# Side-chain edits in a minibinder modelled against a bacterial SnoaL-like protein

Target, a bacterial SnoaL-like domain-containing protein: MTDEQLLGIWNTYQDAWADVPVGERERLLAASVAADVVYTNPLNEGQGLGNLVKHVGGFQVQFPGAHFRTNKLLVQHGQLLAEWTMFNRDGSEFLTAHSYARFNEQGLLVHLAGFWKT

Starting binder, 80 residues: GVAESYEKFLALLALVERDGSPAARRFARVLRRRRRRIERLIRRGASDAEVEKAIDYAFFLFTQQPGLSDIYDEFLEVVR

The predicted pose of the binder on its target:
């Protein structure tokens, strides 16, 4: 897949974190993330697309209307580095942080890692 | 307000401390560090907005803990 196509898959994944109906979230994650995905934060990790769907939905319960924008996105050898900003519902900035991701041979996200201070 | 938000944060910390799993114990240390920062901001006279954001940051960290789902479910019942 081209770098442009991989960037499009990342954007599809990012859109799933927004305040969207659960069916749309499921569709966006299934279109961007591998069934056997591993997703991590500084302390812990989870695995599997089904668990990720629940995880992303739980975020909206705590931060209703929050959304993300990617500021910078670099891709090389099926790996991705992103800088993104989380916004509150009212459009104010909450946090700018970073993620690493890796694509499988099908072009789906198979490893996701977020980086922020704890 | 700040008082209500801080009480929710303390409830979260109590649930995480009761769990006892290695993942929960690691996260409890993080939450205790966040508590010290929140308390420092209060003592220094930081604005309500600044204190609320520091509390919200602890909740952001919690939303990103994929290994603590049972605690997350219990916390959601306590707050909504």

The site on the target comprised an aromatic-rich patch (Trp17, Phe59, Phe63, Met86, Phe94, Leu95 and Trp116), a stretch around Leu43 and Asn44, and the chain end at Lys117 and Thr118. The binder's helix 3 lay across the patch, the following loop ran beside the target's Leu43 and Asn44, and helix 2 reached its Thr118. All structures and binding effects described here came from computation, not experiment.

Each round made two edits to the current lead, initially the starting binder, and was compared with that lead.

## The loop after helix 3 and the central contacts

Round 1 put alanine in place of Glu7 and serine in place of Pro66. The predicted outcome was a gain of affinity. Binder position 7 had no steady target contact in either form. Pro66 had rested against the target's Tyr39, Asn44, Glu45, Gly46 and His55, whereas Ser66 touched only Asn44 and hydrogen-bonded to it. The binder's Gln64 also gained a hydrogen bond to the target's His55. A small polar residue may have let the loop settle better, although the two edits were not separated. Both were carried forward.

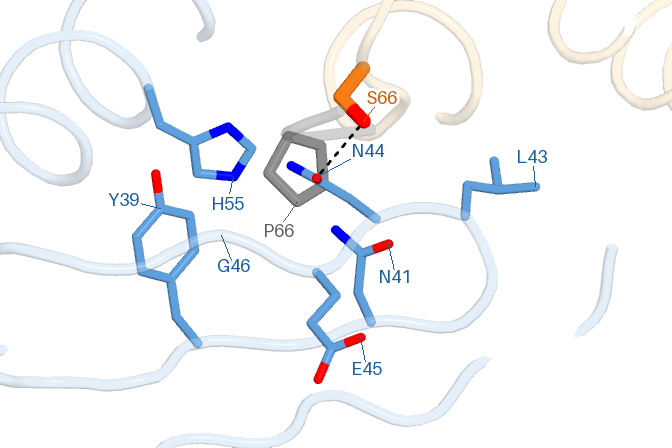
Serine (orange) in place of Pro66 (gray), with target residues including Tyr39, Asn44 and His55 in blue. The close-ups each come from a single predicted structure, whose polar contacts are dashed; the discussion ignores those that don't recur across predictions.

With tyrosine in place of Leu61 and leucine in place of Thr63 in round 2, the modelled complex seemed far more loosely bound. Leu61 had touched the target's Leu43 and Thr118, and Thr63 its Phe59, Gln62 and Phe63. No reliable binding arrangement emerged for the variant. Both replacements were larger, so crowding was a possible cause. The lead was unchanged.

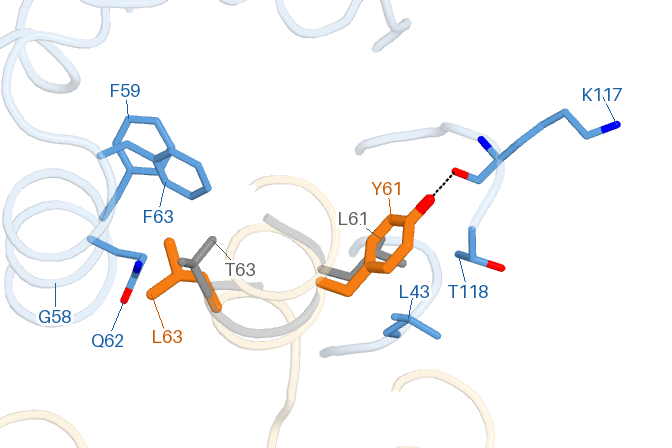
Leucine in place of Thr63 and tyrosine in place of Leu61, near the target's Leu43, Gln62, Phe63 and Thr118.

The round 3 variant, with arginine in place of Lys53 and valine in place of Phe60, was predicted to associate far less readily than the current lead. Lys53 had lain against the target's Phe94 and hydrogen-bonded to its backbone. Phe60 had nestled among the target's Phe59, Phe63, Met86, Phe94, Leu95 and Trp116. The variant could not be placed with confidence and was dropped. Arginine kept the positive charge, making the loss of the aromatic ring the likelier cause.

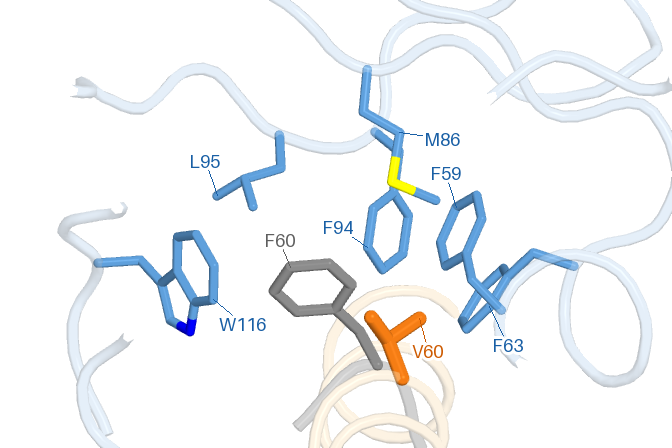
Valine in place of Phe60, laid onto the earlier design's pose, among the target's Phe59, Phe63, Met86, Phe94, Leu95 and Trp116.

Round 4 tested proline in place of Ala7 and isoleucine in place of Ser66. In silico, affinity declined relative to the current lead. Ile66 recovered the broad contacts of the original proline and hydrogen-bonded to the target's Asn44 through its own backbone, so wider contact was not enough. Pro7 stayed off the interface but may have disturbed helix 1. Neither edit was kept.

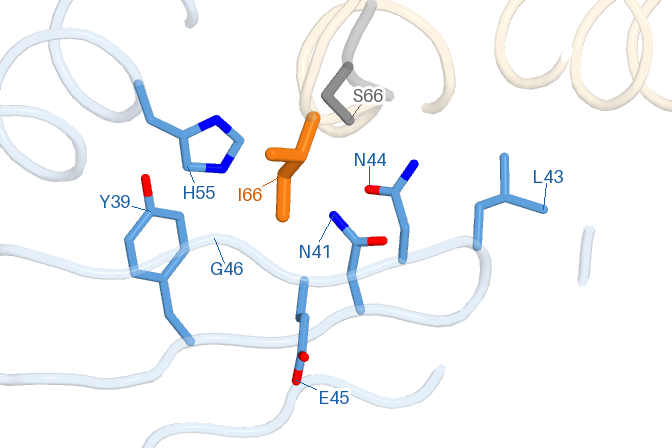
Isoleucine in place of Ser66, beside the target's Tyr39, Asn44, Glu45, Gly46 and His55.

After round 5 introduced glutamine in place of Arg34 and glycine in place of Lys53, predicted affinity was reduced. Gln34 preserved a hydrogen bond to the backbone of the target's Thr118 but lost arginine's packing there. Gly53 only grazed the target's Phe94 and gave up the hydrogen bond to it. Glycine also tends to destabilize helices, which may have added to the cost. The lead stood.

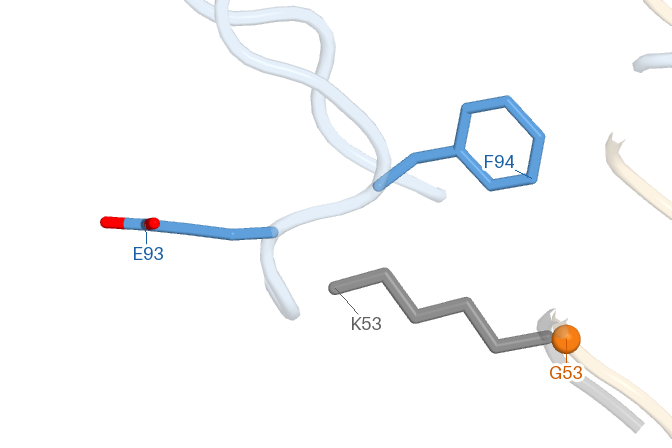
Glycine in place of Lys53, next to the target's Glu93 and Phe94.

Round 6 combined isoleucine in place of Phe60 with tyrosine in place of Leu61. The predicted outcome was a large loss of affinity. No dependable placement was found, and the pair was discarded. Isoleucine, though hydrophobic, probably could not match a flat ring against the target's aromatic patch. Tyr61 had also been present in round 2, however, so either edit could have been responsible.

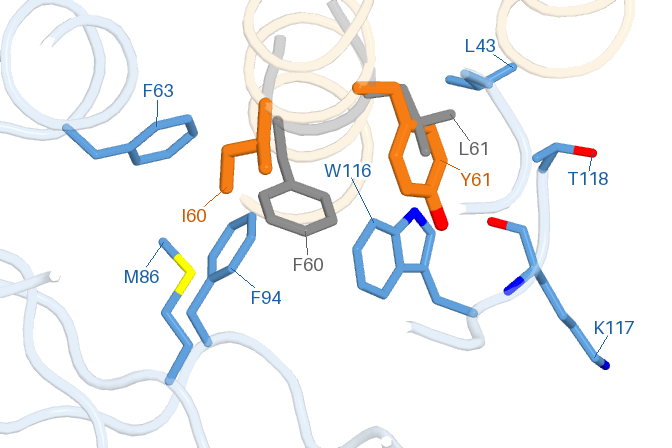
Isoleucine in place of Phe60 and tyrosine in place of Leu61, laid onto the earlier design's pose, near the target's Leu43, Phe94, Trp116 and Thr118.

## Around the target's Leu43, Asn44 and chain end

With methionine in place of Phe27 and alanine in place of Gln65 in round 7, the modelled complex seemed more tightly bound. Both original side chains had leaned on the target's Leu43, and both replacements merely brushed it. Meanwhile, the backbone of the binder's Gln64 gained a hydrogen bond to the target's Asn44, and the binder's Tyr72 gained one to its Gln62. Less bulk around Leu43 may have allowed a better seating. Both edits entered the lead.

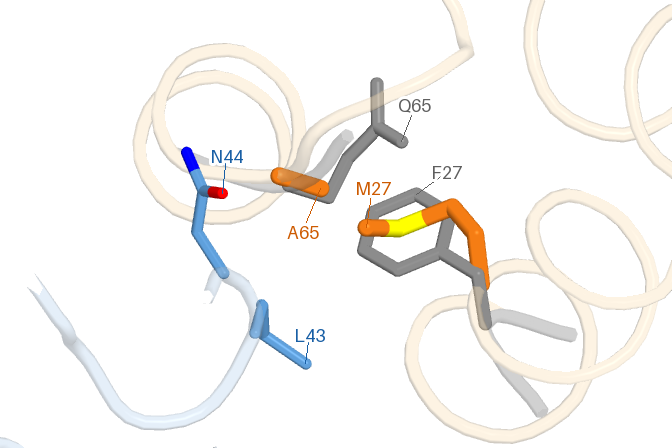
Alanine in place of Gln65 and methionine in place of Phe27, beside the target's Leu43 and Asn44.

The round 8 variant carried histidine in place of Arg34 and phenylalanine in place of Ser66, and was expected to associate less readily. His34 retained the hydrogen bond to the backbone of the target's Thr118. Phe66 lost serine's bond to the target's Asn44 and found no steady partner, suggesting that a large hydrophobic group suited this loop position poorly. The variant was set aside.

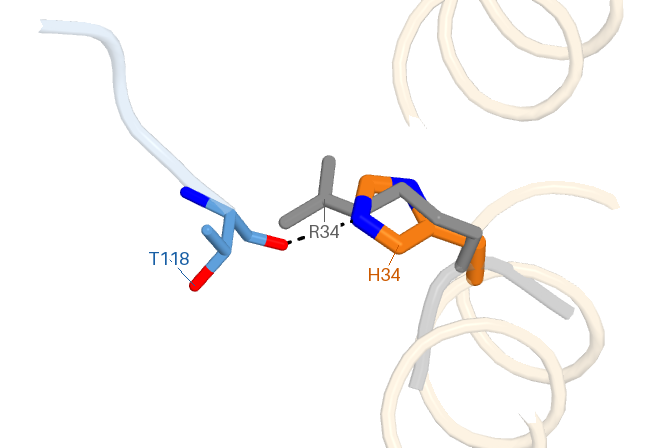
Histidine in place of Arg34, near the target's Thr118.

Round 9 put valine in place of Tyr57 and isoleucine in place of Ala65. Computed affinity fell far below that of the current lead. Tyr57 had spanned the target's Phe94, Leu95 and Lys117 and hydrogen-bonded to the Lys117 backbone, whereas the short valine reached only Phe94. Ile65 pressed against the target's Leu43, and the binder's Gln64 lost its bond to Asn44. Both edits plausibly contributed, and neither was kept.

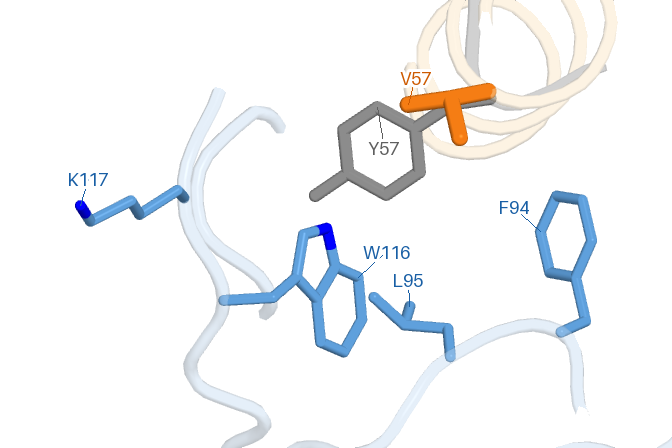
Valine in place of Tyr57, with the target's Phe94, Leu95, Trp116 and Lys117.

Predicted affinity after round 10, with histidine in place of the binder's Phe59 and valine in place of Ser66, was greatly reduced. Phe59 had rested on the target's Gln62, which the smaller, more polar histidine hardly reached. Val66 touched the target's Asn44 but had no hydroxyl to bond with it. Both hydrogen bonds gained in round 7 also disappeared, suggesting a wider shift in the fit. The lead was retained.

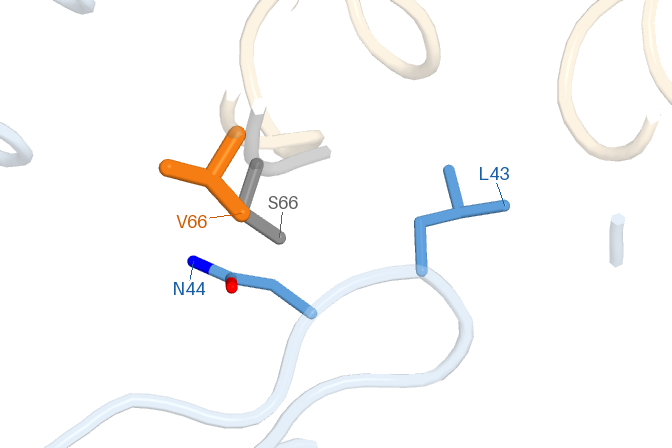
Valine in place of Ser66, beside the target's Leu43 and Asn44.

Round 11 paired phenylalanine in place of Tyr57 with tyrosine in place of Ala65. The predicted outcome was a large loss of affinity, with no trustworthy model of the complex. Phe57 lacked the hydroxyl that presumably bonded to the backbone of the target's Lys117, while Tyr65 brought a large ring to where alanine had skimmed Leu43 and Asn44. Either could explain the result, and both were dropped.

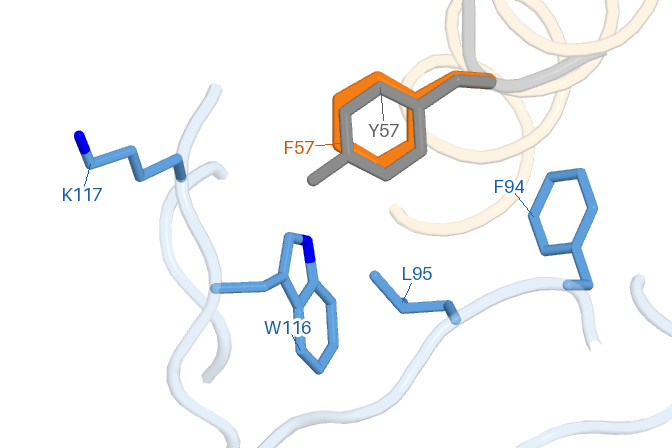
Phenylalanine in place of Tyr57, with the target's Phe94, Leu95, Trp116 and Lys117.

With asparagine in place of Arg26 and methionine in place of Arg34 in round 12, the modelled complex seemed more loosely bound. Binder position 26 had no steady target contact before or after. Met34, lacking a side-chain hydrogen-bond donor, lost touch with the target's Thr118, and the binder's Gln64 again lost its bond to Asn44. Those missing bonds were a plausible cause. The lead did not change.

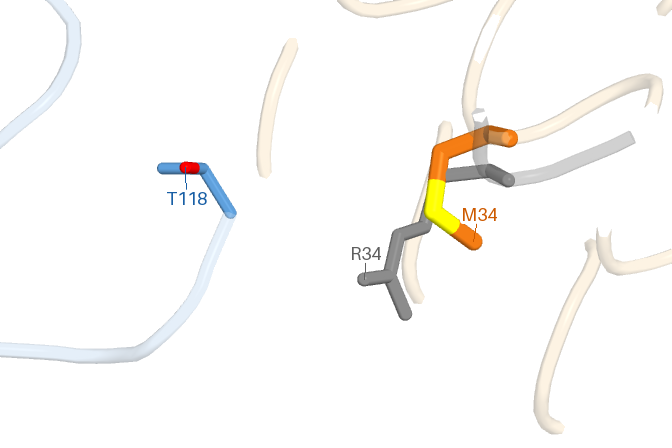
Methionine in place of Arg34, near the target's Thr118.

## Helix 3 and its flanking helices

The round 13 variant, with proline in place of Leu61 and alanine in place of Gln64, was predicted to associate far less readily. Gln64 had touched the target's Trp116 and hydrogen-bonded to His55 through its side chain, while its backbone bonded to Asn41 and Asn44. Alanine removed that side chain's reach, and proline probably distorted helix 3. No credible binding arrangement was obtained, and the variant was abandoned.

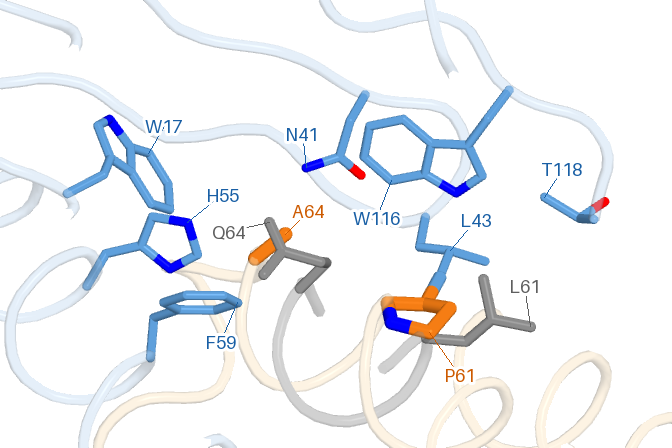
Alanine in place of Gln64 and proline in place of Leu61, near the target's Asn41, Leu43, His55, Trp116 and Thr118.

Round 14 tested lysine in place of Arg33 and arginine in place of Phe75. In silico, affinity declined. Arg33 had hydrogen-bonded to both the backbone and side chain of the target's Thr118, whereas lysine only lay against it, so positive charge alone seemed insufficient. Binder position 75 scarcely met the target's Gln62 in either form, but the nearby Tyr72 lost its bond to that residue. Neither edit was adopted.

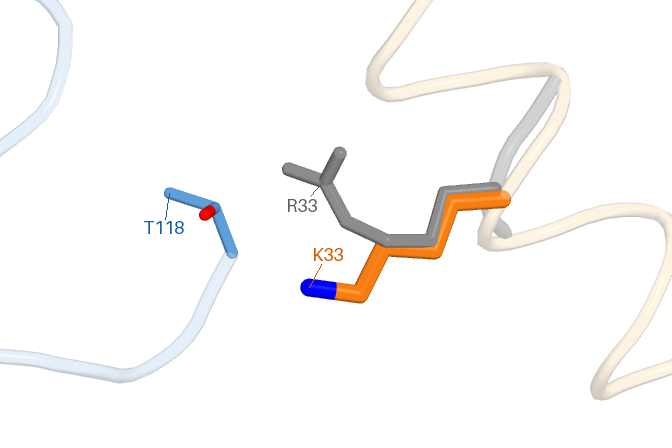
Lysine in place of Arg33, near the target's Thr118.

After isoleucine in place of the binder's Phe59 and valine in place of Ala65 in round 15, predicted affinity was sharply reduced. Ile59 lost the contact with the target's Gln62. Val65 leaned on the target's Leu43 and, as in round 9, the binder's Gln64 lost its bond to Asn44. Branched side chains at position 65 may therefore have pushed the loop out of place. The lead stood.

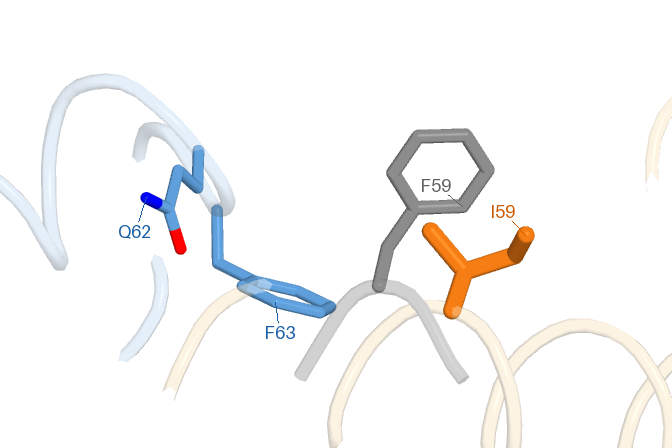
Isoleucine in place of the binder's Phe59, near the target's Gln62 and Phe63.

Round 16 put proline in place of Phe60 and isoleucine in place of Leu61. The predicted outcome was a large loss of affinity, and the binder's position was left uncertain. Proline removed the ring from the target's aromatic patch and probably disrupted the helix, which could have masked any effect of the milder edit at position 61. Both were discarded.

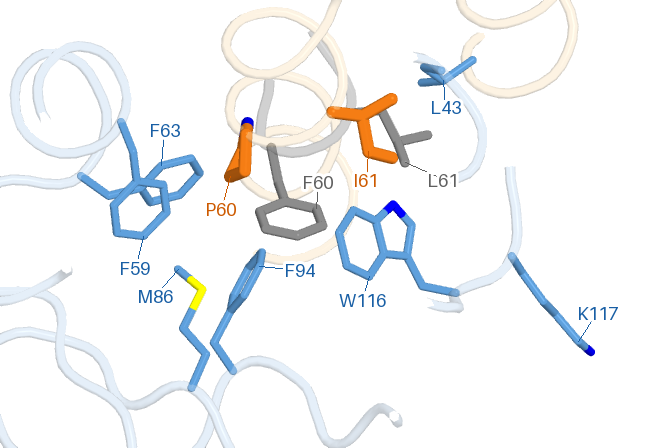
Proline in place of Phe60 and isoleucine in place of Leu61, laid onto the earlier design's pose, near the target's Leu43, Phe63, Phe94 and Trp116.

With histidine in place of Arg34 and valine in place of Thr63 in round 17, the modelled complex seemed more tightly bound. His34 kept the bond to the backbone of the target's Thr118. Val63, like threonine, touched the target's Gln62 and Phe63, and a methyl replacing the hydroxyl may have suited that aromatic neighbour better. The binder's Ser66 exchanged its hydrogen bond to the target's Asn44 for a backbone-to-backbone bond with Leu43. Both edits were carried forward. His34 had also featured in round 8, which pointed to Phe66 as the likelier liability there.

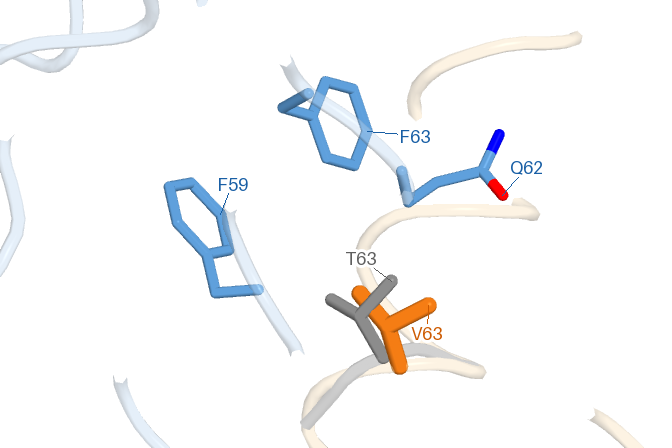
Valine in place of Thr63, against the target's Phe59, Gln62 and Phe63.

The round 18 variant, with methionine in place of Arg33 and tyrosine in place of Phe60, was expected to associate far less readily. Met33 made no steady contact and His34 lost its bond to the target's Thr118, although the binder's Arg37 formed one. Tyr60 kept all of phenylalanine's neighbours, but its hydroxyl may have been costly to bury among them. The two effects could not be separated, and the lead was kept.

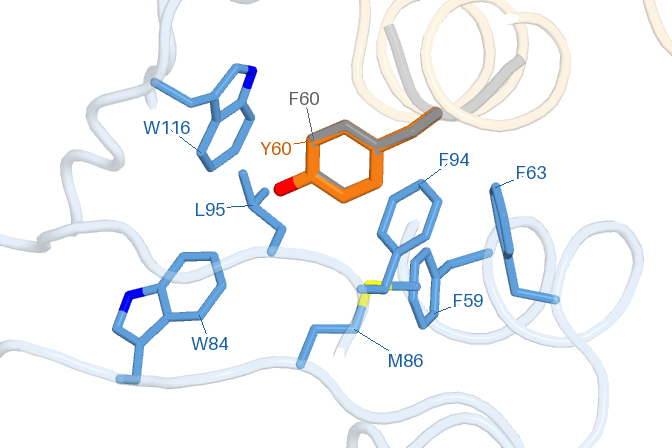
Tyrosine in place of Phe60, among the target's Phe59, Phe63, Trp84, Met86, Phe94, Leu95 and Trp116.

## The resulting interface

The best design overall came from round 17 and differed from the start at Ala7, Met27, His34, Val63, Ala65 and Ser66. It was predicted to bind far better than the starting binder, with a confidently modelled interface.

Final sequence: GVAESYAKFLALLALVERDGSPAARRMARVLRRHRRRIERLIRRGASDAEVEKAIDYAFFLFVQASGLSDIYDEFLEVVR

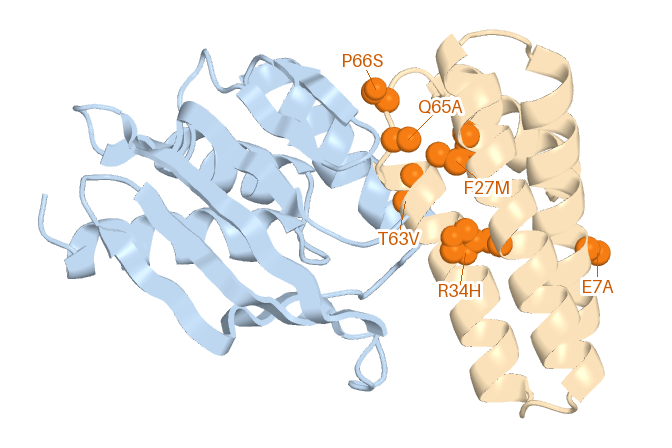
The whole final complex, with the target pale blue, the binder pale orange and side chains that differ from the start as orange spheres.

Because edits came in pairs, preferences at single positions remained inferences. On binder helix 3, the predictions favored phenylalanine at 60 in the target's aromatic patch and tyrosine at 57 reaching its Lys117 backbone. Around these they favored lysine at 53 against the target's Phe94, phenylalanine at 59 against its Gln62, leucine at 61 by its Thr118, compact valine at 63 by its Phe63, and glutamine at 64 bonding to its His55.

Beside the target's Leu43 and Asn44, they favored small binder residues, alanine at 65 and serine at 66. Toward its Thr118, they favored arginine at 33 and a hydrogen-bond donor such as histidine at 34. They disfavored replacing the helix 3 aromatics, putting proline or glycine in that helix, adding hydrophobic bulk to the loop, and removing the donors facing the target's chain end.